Study Questions on a Minibinder for a BolA Family Transcriptional Regulator

The target is a bacterial BolA family transcriptional regulator, and the sequence shown may be one domain of it.

Target sequence: MKILEKIENLLRNHLDIEYIKIEDESYKHAGHKQNQNAGGHFKAVIISKSFNNLSLIDRHRLVYESLGNLIGKDIHAFSMKTISEKENNNG

Starting binder sequence: MSEYLRILDRFLEELEKYLKENGIELDEDADIVMIFPINPRRKEERGKVKVFVRLKNGKYLFITMKGNKVVFKEISEEEKEELIKKLQ

The predicted pose of the binder on its target:
Amino acid sequence: MKILEKIENLLRNHLDIEYIKIEDESYKHAGHKQNQNAGGHFKAVIISKSFNNLSLIDRHRLVYESLGNLIGKDIHAFSMKTISEKENNNG
Amino acid sequence: MSEYLRILDRFLEELEKYLKENGIELDEDADIVMIFPINPRRKEERGKVKVFVRLKNGKYLFITMKGNKVVFKEISEEEKEELIKKLQ
């Protein structure tokens, strides 16, 4: 299973996701092609009911907890926008 | 819970305190970048989590650990880009 699919599956299993897009940006930051063990750089946009009534920091905490052991193994860098379902509909 | 998750949880807790103490509010779409140097060029950087948080004024809050303390430094976007390149 590819790493992008694994990340999306984990997030969908732990969050009530309305929209998710994950980009693998490792090619933008790779200085050494043979250094494949450096882990991936990912950028995500996530819209979820699970973020409703959570601060930005708590939304990030929730996502990192969902990613679990991938952090520090398959994930070198993770950047994300965390949008609540309330913000997406009414702000 | 992984060692990285414990470190991240601590960084986020300290970030929350820092924002409150300094009267800082983040935008809802603030860019928070977490970097986990798995196999860095510099061996001593392995496992040393770095966090960058974009502020409303376009600068970044750079969060690291020195010893047992979480340390905060306000940096420019240029400094953030240079630091990220060095951590690859």

All the structures and predictions of binding described here come from computation, and none has been measured in a laboratory.

Q: Trial 1 starts from the starting design, which is the first current lead, and makes Ile32Lys/Phe36His/Gln88Asn. Binder Ile32, in the loop before strand 1, rests against the target's His60. Phe36, on strand 1, lies against the target's Ile71 and His76 and pairs backbone to backbone with His76. Gln88, at the chain's end, hydrogen-bonds to the target's His29. How does the trio fare?

A: It underperforms the current lead in silico, so the starting design stays in place. Lys32 only grazes the target's Leu56, and His36 has slight contact with the target's Tyr64 and Ser79. Asn88 still lies against His29 but loses the hydrogen bond. The whole pose shifts, and binder Val33 and Ile35 lose their contacts with the target's Ser79 and His76. Trading two nonpolar side chains for polar ones probably weakens the contact, but the three replacements cannot be judged separately.

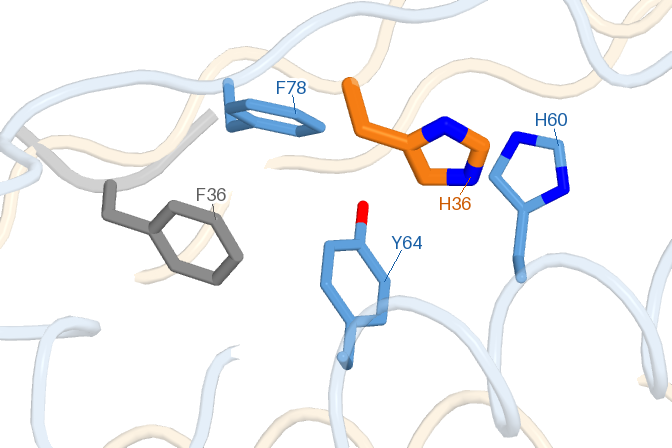
Close-up of Phe36His, with the old binder laid onto the new pose, beside target residues His60, Tyr64 and Phe78; the old side chain is gray, the new one orange and the target's residues blue. Only one of the repeated predictions is pictured each time, with dashes for its possible hydrogen bonds; the description keeps to bonds found in a majority of the models.

Q: Trial 2 makes a single replacement, Val33Gly, at the start of strand 1. Val33 lies against the target's Ser79. What follows when its side chain is removed?

A: In silico, the variant performs about level with the current lead, and Val33 is kept. Gly33 has only light contact with the target's Tyr64, Phe78 and Ser79. Binder Leu12 and Ile35 also lose contacts, with the target's Tyr64 and His76, while Ile32 gains backbone pairing with the target's Met80. That pairing may offset the lost side-chain contact.

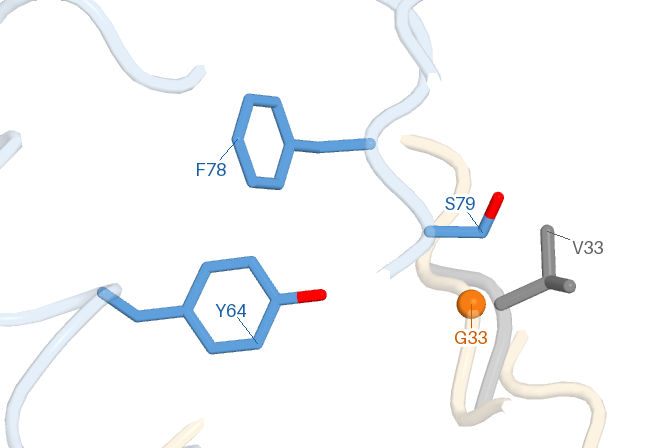
Close-up of Val33Gly, with target residues Tyr64, Phe78 and Ser79.

Q: Trial 3 replaces Ile84 with valine. Ile84 sits on helix 2 of the binder, where it just reaches the target's His29. Does trimming it change the prediction?

A: There is no clear change: Ile84Val matches the current lead in silico and is not carried forward. Val84 has no lasting contact with the target. Since Ile84 contributes so little contact to begin with, a slightly smaller nonpolar side chain would be expected to matter little.

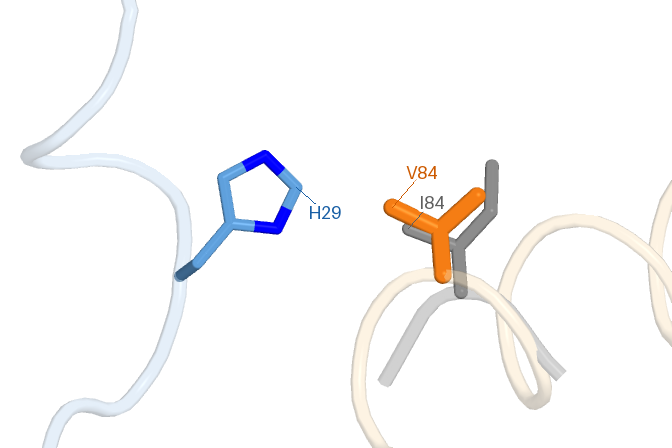
Close-up of Ile84Val, with target residue His29.

Q: Trial 4 combines Glu13Ser/Arg41Ile. Glu13, on helix 1, makes slight contact with the target's Arg61, and Arg41, in a loop, has no lasting contact with the target. What does the pair do?

A: The pair runs about even with the current lead in silico, and neither replacement is kept. Ser13 hydrogen-bonds to the target's Arg61, while Ile41 remains without a steady partner. Elsewhere, binder Leu5 and Leu12 lose contact with the target's Tyr64, while Phe36 gains it. A polar serine can still engage arginine, which may be why losing the negative charge shows no clear cost.

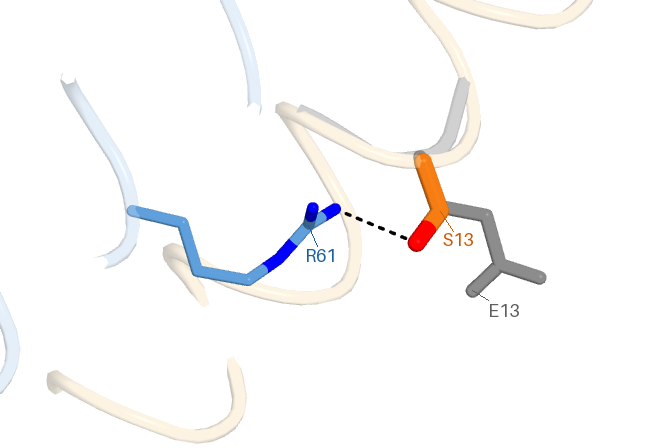
Close-up of Glu13Ser, with target residue Arg61.

Q: Trial 5 returns to the loop before strand 1 with Ile32Ser. Ile32 rests against the target's His60. What does a small polar side chain do there?

A: It neither outperforms nor underperforms the current lead in silico, so Ile32 stays. Ser32 hydrogen-bonds to the target's His60, still lies against it, and pairs through its backbone with the target's Met80. Binder Ile35 loses its contact with the target's His76. The new polar contact probably makes up for the lost nonpolar surface.

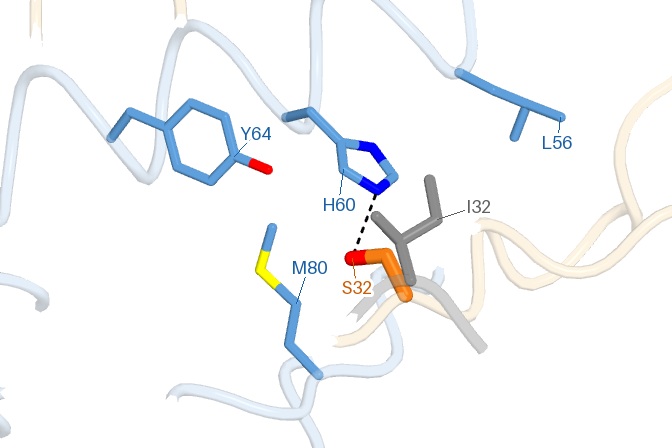
Close-up of Ile32Ser, with target residues Leu56, His60, Tyr64 and Met80.

Q: Trial 6 tests the same position with Ile32Leu, again replacing a residue that rests against the target's His60. Does a nonpolar side chain of similar size behave differently?

A: The outcome is again about level with the current lead in silico, and leucine is not carried forward. Leu32 reaches both Leu56 and His60 on the target and pairs backbone to backbone with the target's Met80. Binder Leu5 gains contact with the target's Ile71, but Ile35 loses His76. Isoleucine and leucine are alike in size and polarity, which fits the small effect.

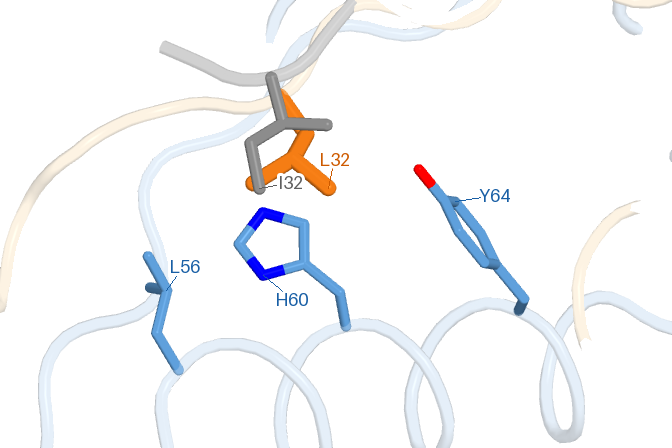
Close-up of Ile32Leu, with target residues Leu56, His60 and Tyr64.

Q: Trial 7 makes Glu13Asp/Leu15His, both on helix 1. Glu13 lightly touches the target's Arg61, and Leu15 lies against the target's Ile57. How does the double replacement compare?

A: It underperforms in silico, leaving the current lead unchanged. Asp13 has no steady contact with the target, while His15 keeps contact with Ile57. Binder Leu5 loses the target's Gly68, and Ile35 loses His76. Histidine is more polar than leucine and so probably a poorer partner for isoleucine, but the trial does not show which replacement is responsible.

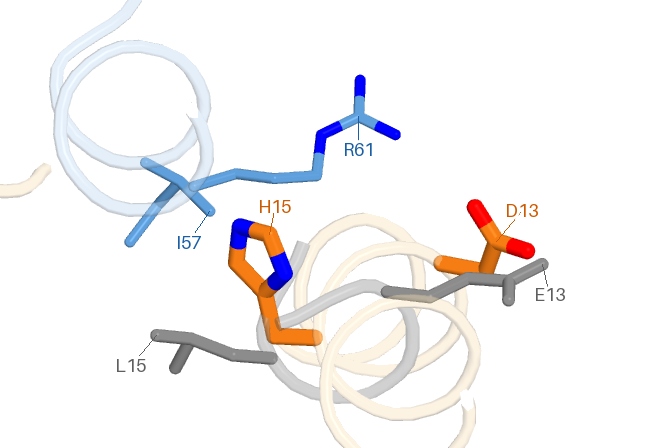
Close-up of Leu15His and Glu13Asp, with target residues Ile57 and Arg61.

Q: Trial 8 makes three replacements in loops, Glu28Tyr/Asp31Tyr/Gln88Asn. Glu28 sits near the target's Glu87, a like charge. Asp31 just reaches the target's Ser79, and Gln88 hydrogen-bonds to the target's His29. What do two added aromatic rings bring?

A: They bring many contacts but no clear gain, as the trio performs about the same as the current lead in silico and is set aside. Tyr28 hydrogen-bonds to the backbone of the target's Leu56 and lies against Leu56 and Arg59. Tyr31 covers Lys43, Val45, Met80 and Lys81 of the target. Asn88 has only light contact with His29, His41 and His76. The contacts alone do not explain why so much new surface yields no predicted benefit.

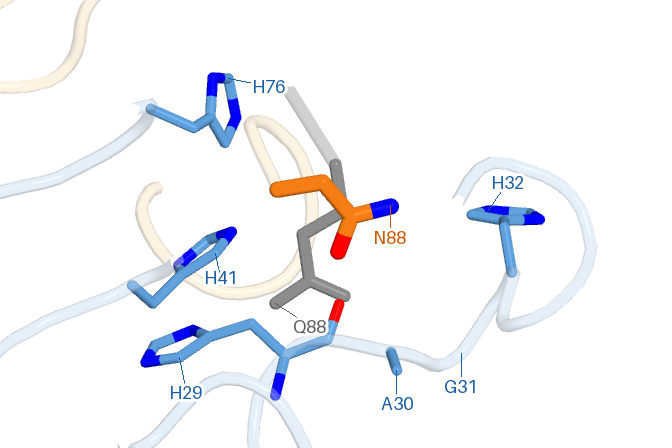
Close-up of Gln88Asn, with target residues His29, Ala30, Gly31, His32, His41 and His76.

Q: Trial 9 makes Leu5Ile/Asp31Glu/Ile38Val. On helix 1, Leu5 lies against the target's Tyr64 and Gly68. Asp31 lightly meets the target's Ser79. Ile38, on strand 1, contacts the target's Ala38, Gly72, Lys73 and His76. What happens when each gives way to a close relative?

A: The result is on a par with the current lead in silico, and nothing is carried forward. Ile5 has only slight contact with Tyr64 and Glu65 of the target, and Val38 keeps just His76. Glu31, though, hydrogen-bonds to the target's Ser79. All three replacements preserve charge or nonpolar character, which may be why the combined effect is small.

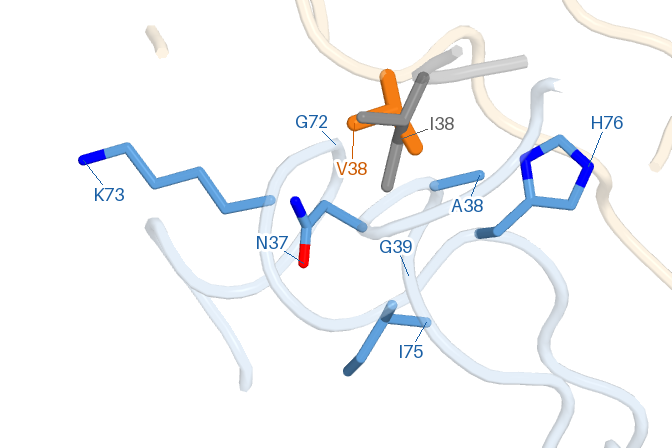
Close-up of Ile38Val, with target residues Asn37, Ala38, Gly39, Gly72, Lys73, Ile75 and His76.

Q: Trial 10 makes Ile32Pro/Met34Ala/Pro37Ile in and just before strand 1. Ile32 rests against the target's His60. Met34 lies against the target's Tyr64 and pairs backbone to backbone with Phe78, while Pro37 only brushes the target's His76. What is the outcome?

A: This trio outperforms the current lead in silico, and all three replacements are carried forward. The pose shifts. Pro32 now rests against the target's Ser79, Ala34 lightly touches His60, Phe78, Ser79 and Met80, and Ile37 stays at the margin near His76 and Ala77. Binder Phe36 gives up its backbone pairing with the target's His76 but gains contact with Tyr64. Contact between two aromatic side chains may help, though the trial credits no single replacement.

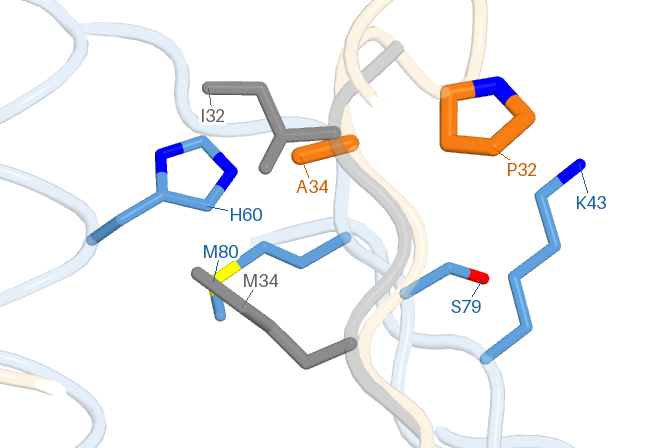
Close-up of Met34Ala and Ile32Pro, with the old binder laid onto the new pose, beside target residues Lys43, His60, Ser79 and Met80.

Q: Trial 11 makes Phe36Gln in the current lead, which now carries Pro32, Ala34 and Ile37. In this pose, Phe36 lies against the target's His60 and Tyr64 and pairs backbone to backbone with Phe78. Can a polar side chain take its place?

A: Phe36Gln underperforms in silico, and the current lead keeps its phenylalanine. Gln36 has no steady contact with the target. Binder Asp29 and Asp31 lose contacts with the target's Lys81, and Pro32 loses Ser79, although Val33 and Ile35 pick up new neighbors. The likely reason is the loss of a large aromatic side chain that sits against two aromatic target residues.

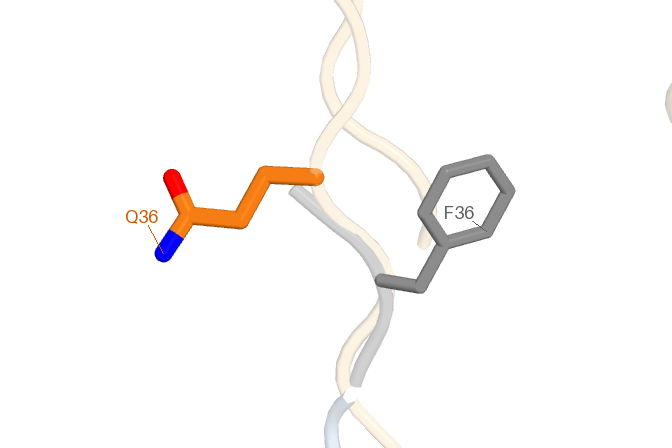
Close-up of Phe36Gln, with the old binder laid onto the new pose; no target residue is close enough to be drawn.

Q: Trial 12 makes Arg41Thr/Arg42Trp in a binder loop. Arg41 brushes the target's Ala38, Gly39 and His76, and Arg42 has no lasting contact. Does this loop affect the prediction?

A: Not noticeably: the pair equals the current lead in silico, and both arginines remain. Thr41 rests against the target's His76, while Trp42 still lacks a steady partner. A large aromatic side chain probably adds little where it meets no target surface.

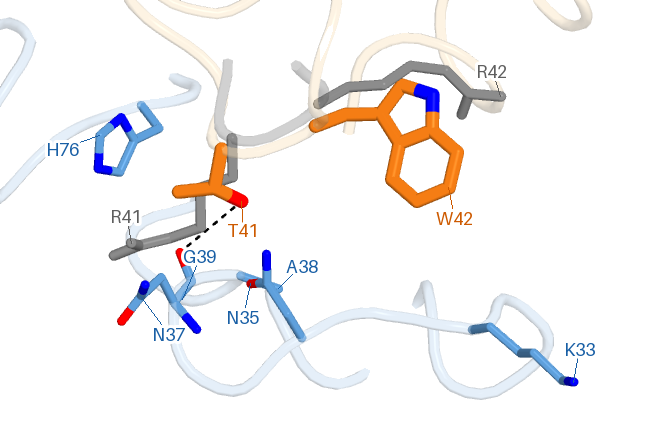
Close-up of Arg41Thr and Arg42Trp, with target residues Lys33, Asn35, Asn37, Ala38, Gly39 and His76.

Q: Trial 13 makes one replacement on helix 1, Leu8Tyr. Leu8 lies against the target's Tyr64. What does a larger aromatic residue do at this position?

A: It underperforms by a wide margin in silico, so Leu8 stays in the current lead. Tyr8 actually contacts both His60 and Tyr64 on the target, so the contacts by themselves do not account for the large drop. One possibility is that tyrosine is simply too bulky for the space leucine fills.

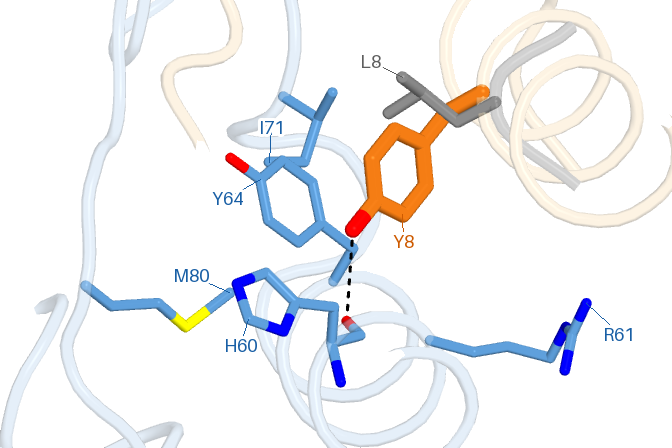
Close-up of Leu8Tyr, with target residues His60, Arg61, Tyr64, Ile71 and Met80.

Q: Trial 14 makes Glu13Asp/Val33Gly. Glu13 has slight contact with the target's Arg61, and Val33 lies against the target's Leu56 in the present pose. Both replacements have been seen before, but never together. How do they do now?

A: Together they outperform the current lead in silico, and both are carried forward. Asp13 forms a salt bridge with the target's Arg61, and Asp9 adds a backbone hydrogen bond to the same residue, while Glu16 loses its own salt bridge there. Gly33 only grazes the target's Met80 and Lys81. The opposite charges of Asp13 and Arg61 may contribute, but the gain belongs to the pair.

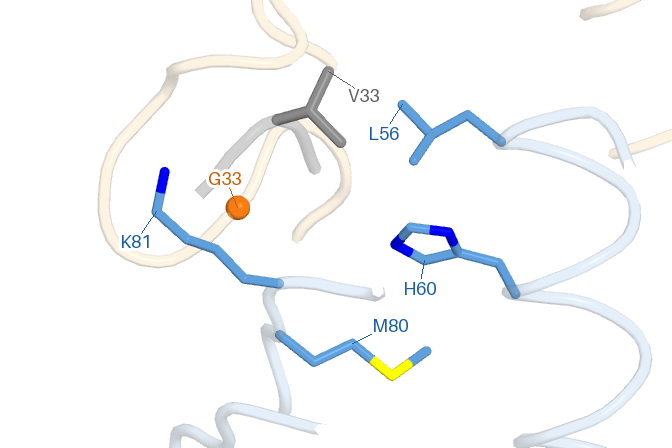
Close-up of Val33Gly, with target residues Leu56, His60, Met80 and Lys81.

Q: Trial 15 makes Leu12Ala on helix 1, in a current lead that now also holds Asp13 and Gly33. Leu12 lies against the target's Ile57, Arg61 and Tyr64. What is the effect of cutting it back?

A: Leu12Ala outperforms the current lead in silico and is carried forward. Ala12 keeps contact only with the target's Arg61. Around it, binder Glu16 forms a salt bridge with Arg61, Ile35 meets Ser79 and Phe36 gains His60, while Asp9 loses its backbone hydrogen bond to Arg61. The smaller side chain may leave room for these neighboring contacts.

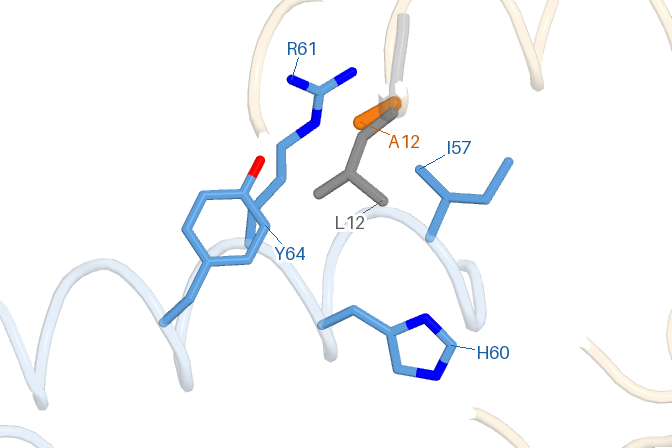
Close-up of Leu12Ala, with target residues Ile57, His60, Arg61 and Tyr64.

Q: Trial 16 makes Leu5Tyr/Leu8Met on helix 1. Leu5 lies against the target's Tyr64, Gly68 and Ile71. Leu8 rests against the target's Tyr64 and hydrogen-bonds to it through its backbone. Can these leucines be exchanged?

A: The pair underperforms in silico, and the current lead retains both leucines. Tyr5 hydrogen-bonds to the target's Glu65 and touches Tyr64, but loses Gly68 and Ile71. Met8 contacts Tyr64 and Ile71 without the backbone hydrogen bond, and binder Asp9 loses its hydrogen bonds to Tyr64. The changes in side-chain size may disturb this stretch of helix, but the two effects are not separated.

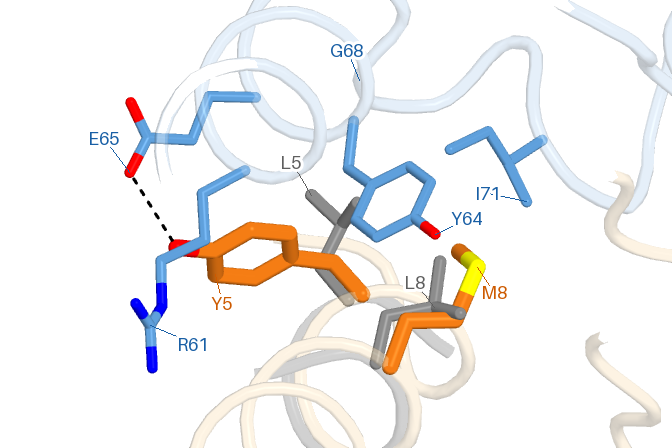
Close-up of Leu5Tyr and Leu8Met, with target residues Arg61, Tyr64, Glu65, Gly68 and Ile71.

Q: Trial 17 makes Ala12Leu/Phe36Met, restoring the original residue at position 12. Ala12 lies against the target's Arg61. Phe36 contacts the target's His60, Tyr64 and Met80 and pairs backbone to backbone with Phe78. What does the combination do?

A: It underperforms in silico, and Ala12 and Phe36 stay. Leu12 regains the target's Ile57 and Tyr64 alongside Arg61, but Met36 touches only Ser79 and loses the pairing with Phe78. Binder Leu8 and Asp9 also lose hydrogen bonds to Tyr64. Losing the aromatic ring at position 36 is a plausible cause, though the return of leucine at 12 may share in it.

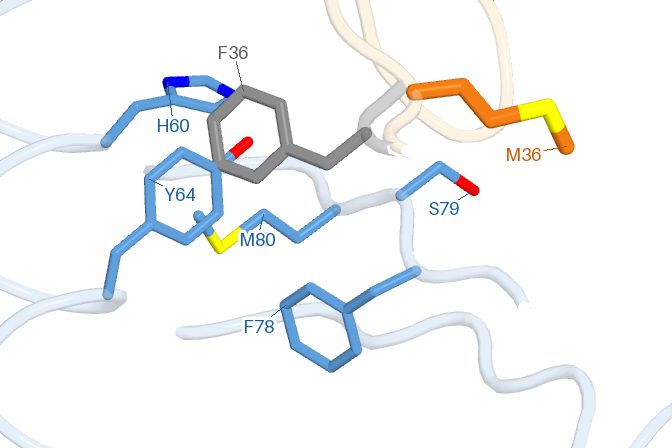
Close-up of Phe36Met, with target residues His60, Tyr64, Phe78, Ser79 and Met80.

The best design overall is therefore the lead reached in trial 15. It differs from the starting design by Leu12Ala/Glu13Asp/Ile32Pro/Val33Gly/Met34Ala/Pro37Ile, and it outperforms that design by a wide margin in silico.

Final binder sequence: MSEYLRILDRFADELEKYLKENGIELDEDADPGAIFIINPRRKEERGKVKVFVRLKNGKYLFITMKGNKVVFKEISEEEKEELIKKLQ

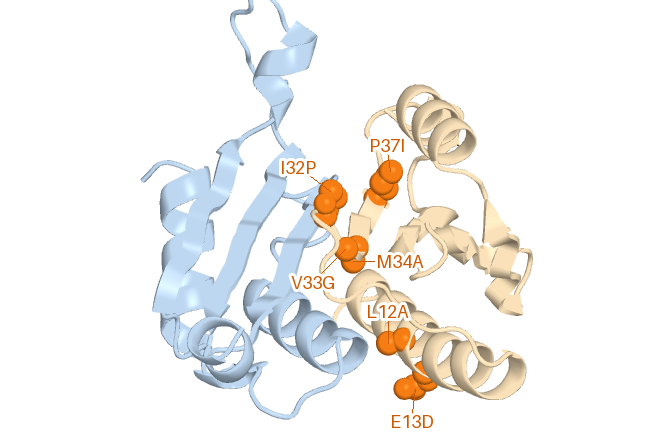
The whole final complex, with the target in pale blue, the binder in pale orange and the side chains that differ from the start shown as orange spheres.

What does this target want from a binder? The predictions favor a helix and a strand that share the surface around the target's Tyr64, His60 and Arg61. On the helix, leucine suits position 8: tyrosine alone is far worse there, and methionine appears in a losing pair. Leucine also serves at position 5, where isoleucine is tolerated in a group and tyrosine belongs to that same losing pair. Position 12 favors a small side chain, since alanine alone brings a gain. Acidic residues at 9, 13 and 16 can meet the positive charge of Arg61, although aspartate at 13 appears in one losing pair and one winning pair, and serine there does no clear harm.

On the strand, position 36 wants phenylalanine. Glutamine alone is worse, and histidine and methionine both sit in losing combinations. Just before it, proline at 32, glycine at 33 and alanine at 34 all belong to the best design, but their separate shares are unknown; glycine at 33 makes no clear difference by itself in the starting design. Serine and leucine at 32 are likewise neutral.

The predictions advise against a bulky ring at position 8 and against losing the aromatic ring at 36. They also caution against counting contacts as gains: tyrosines at 28 and 31 touch much more of the target without a predicted benefit. Changes at 41, 42 and 84 matter little in the trials made.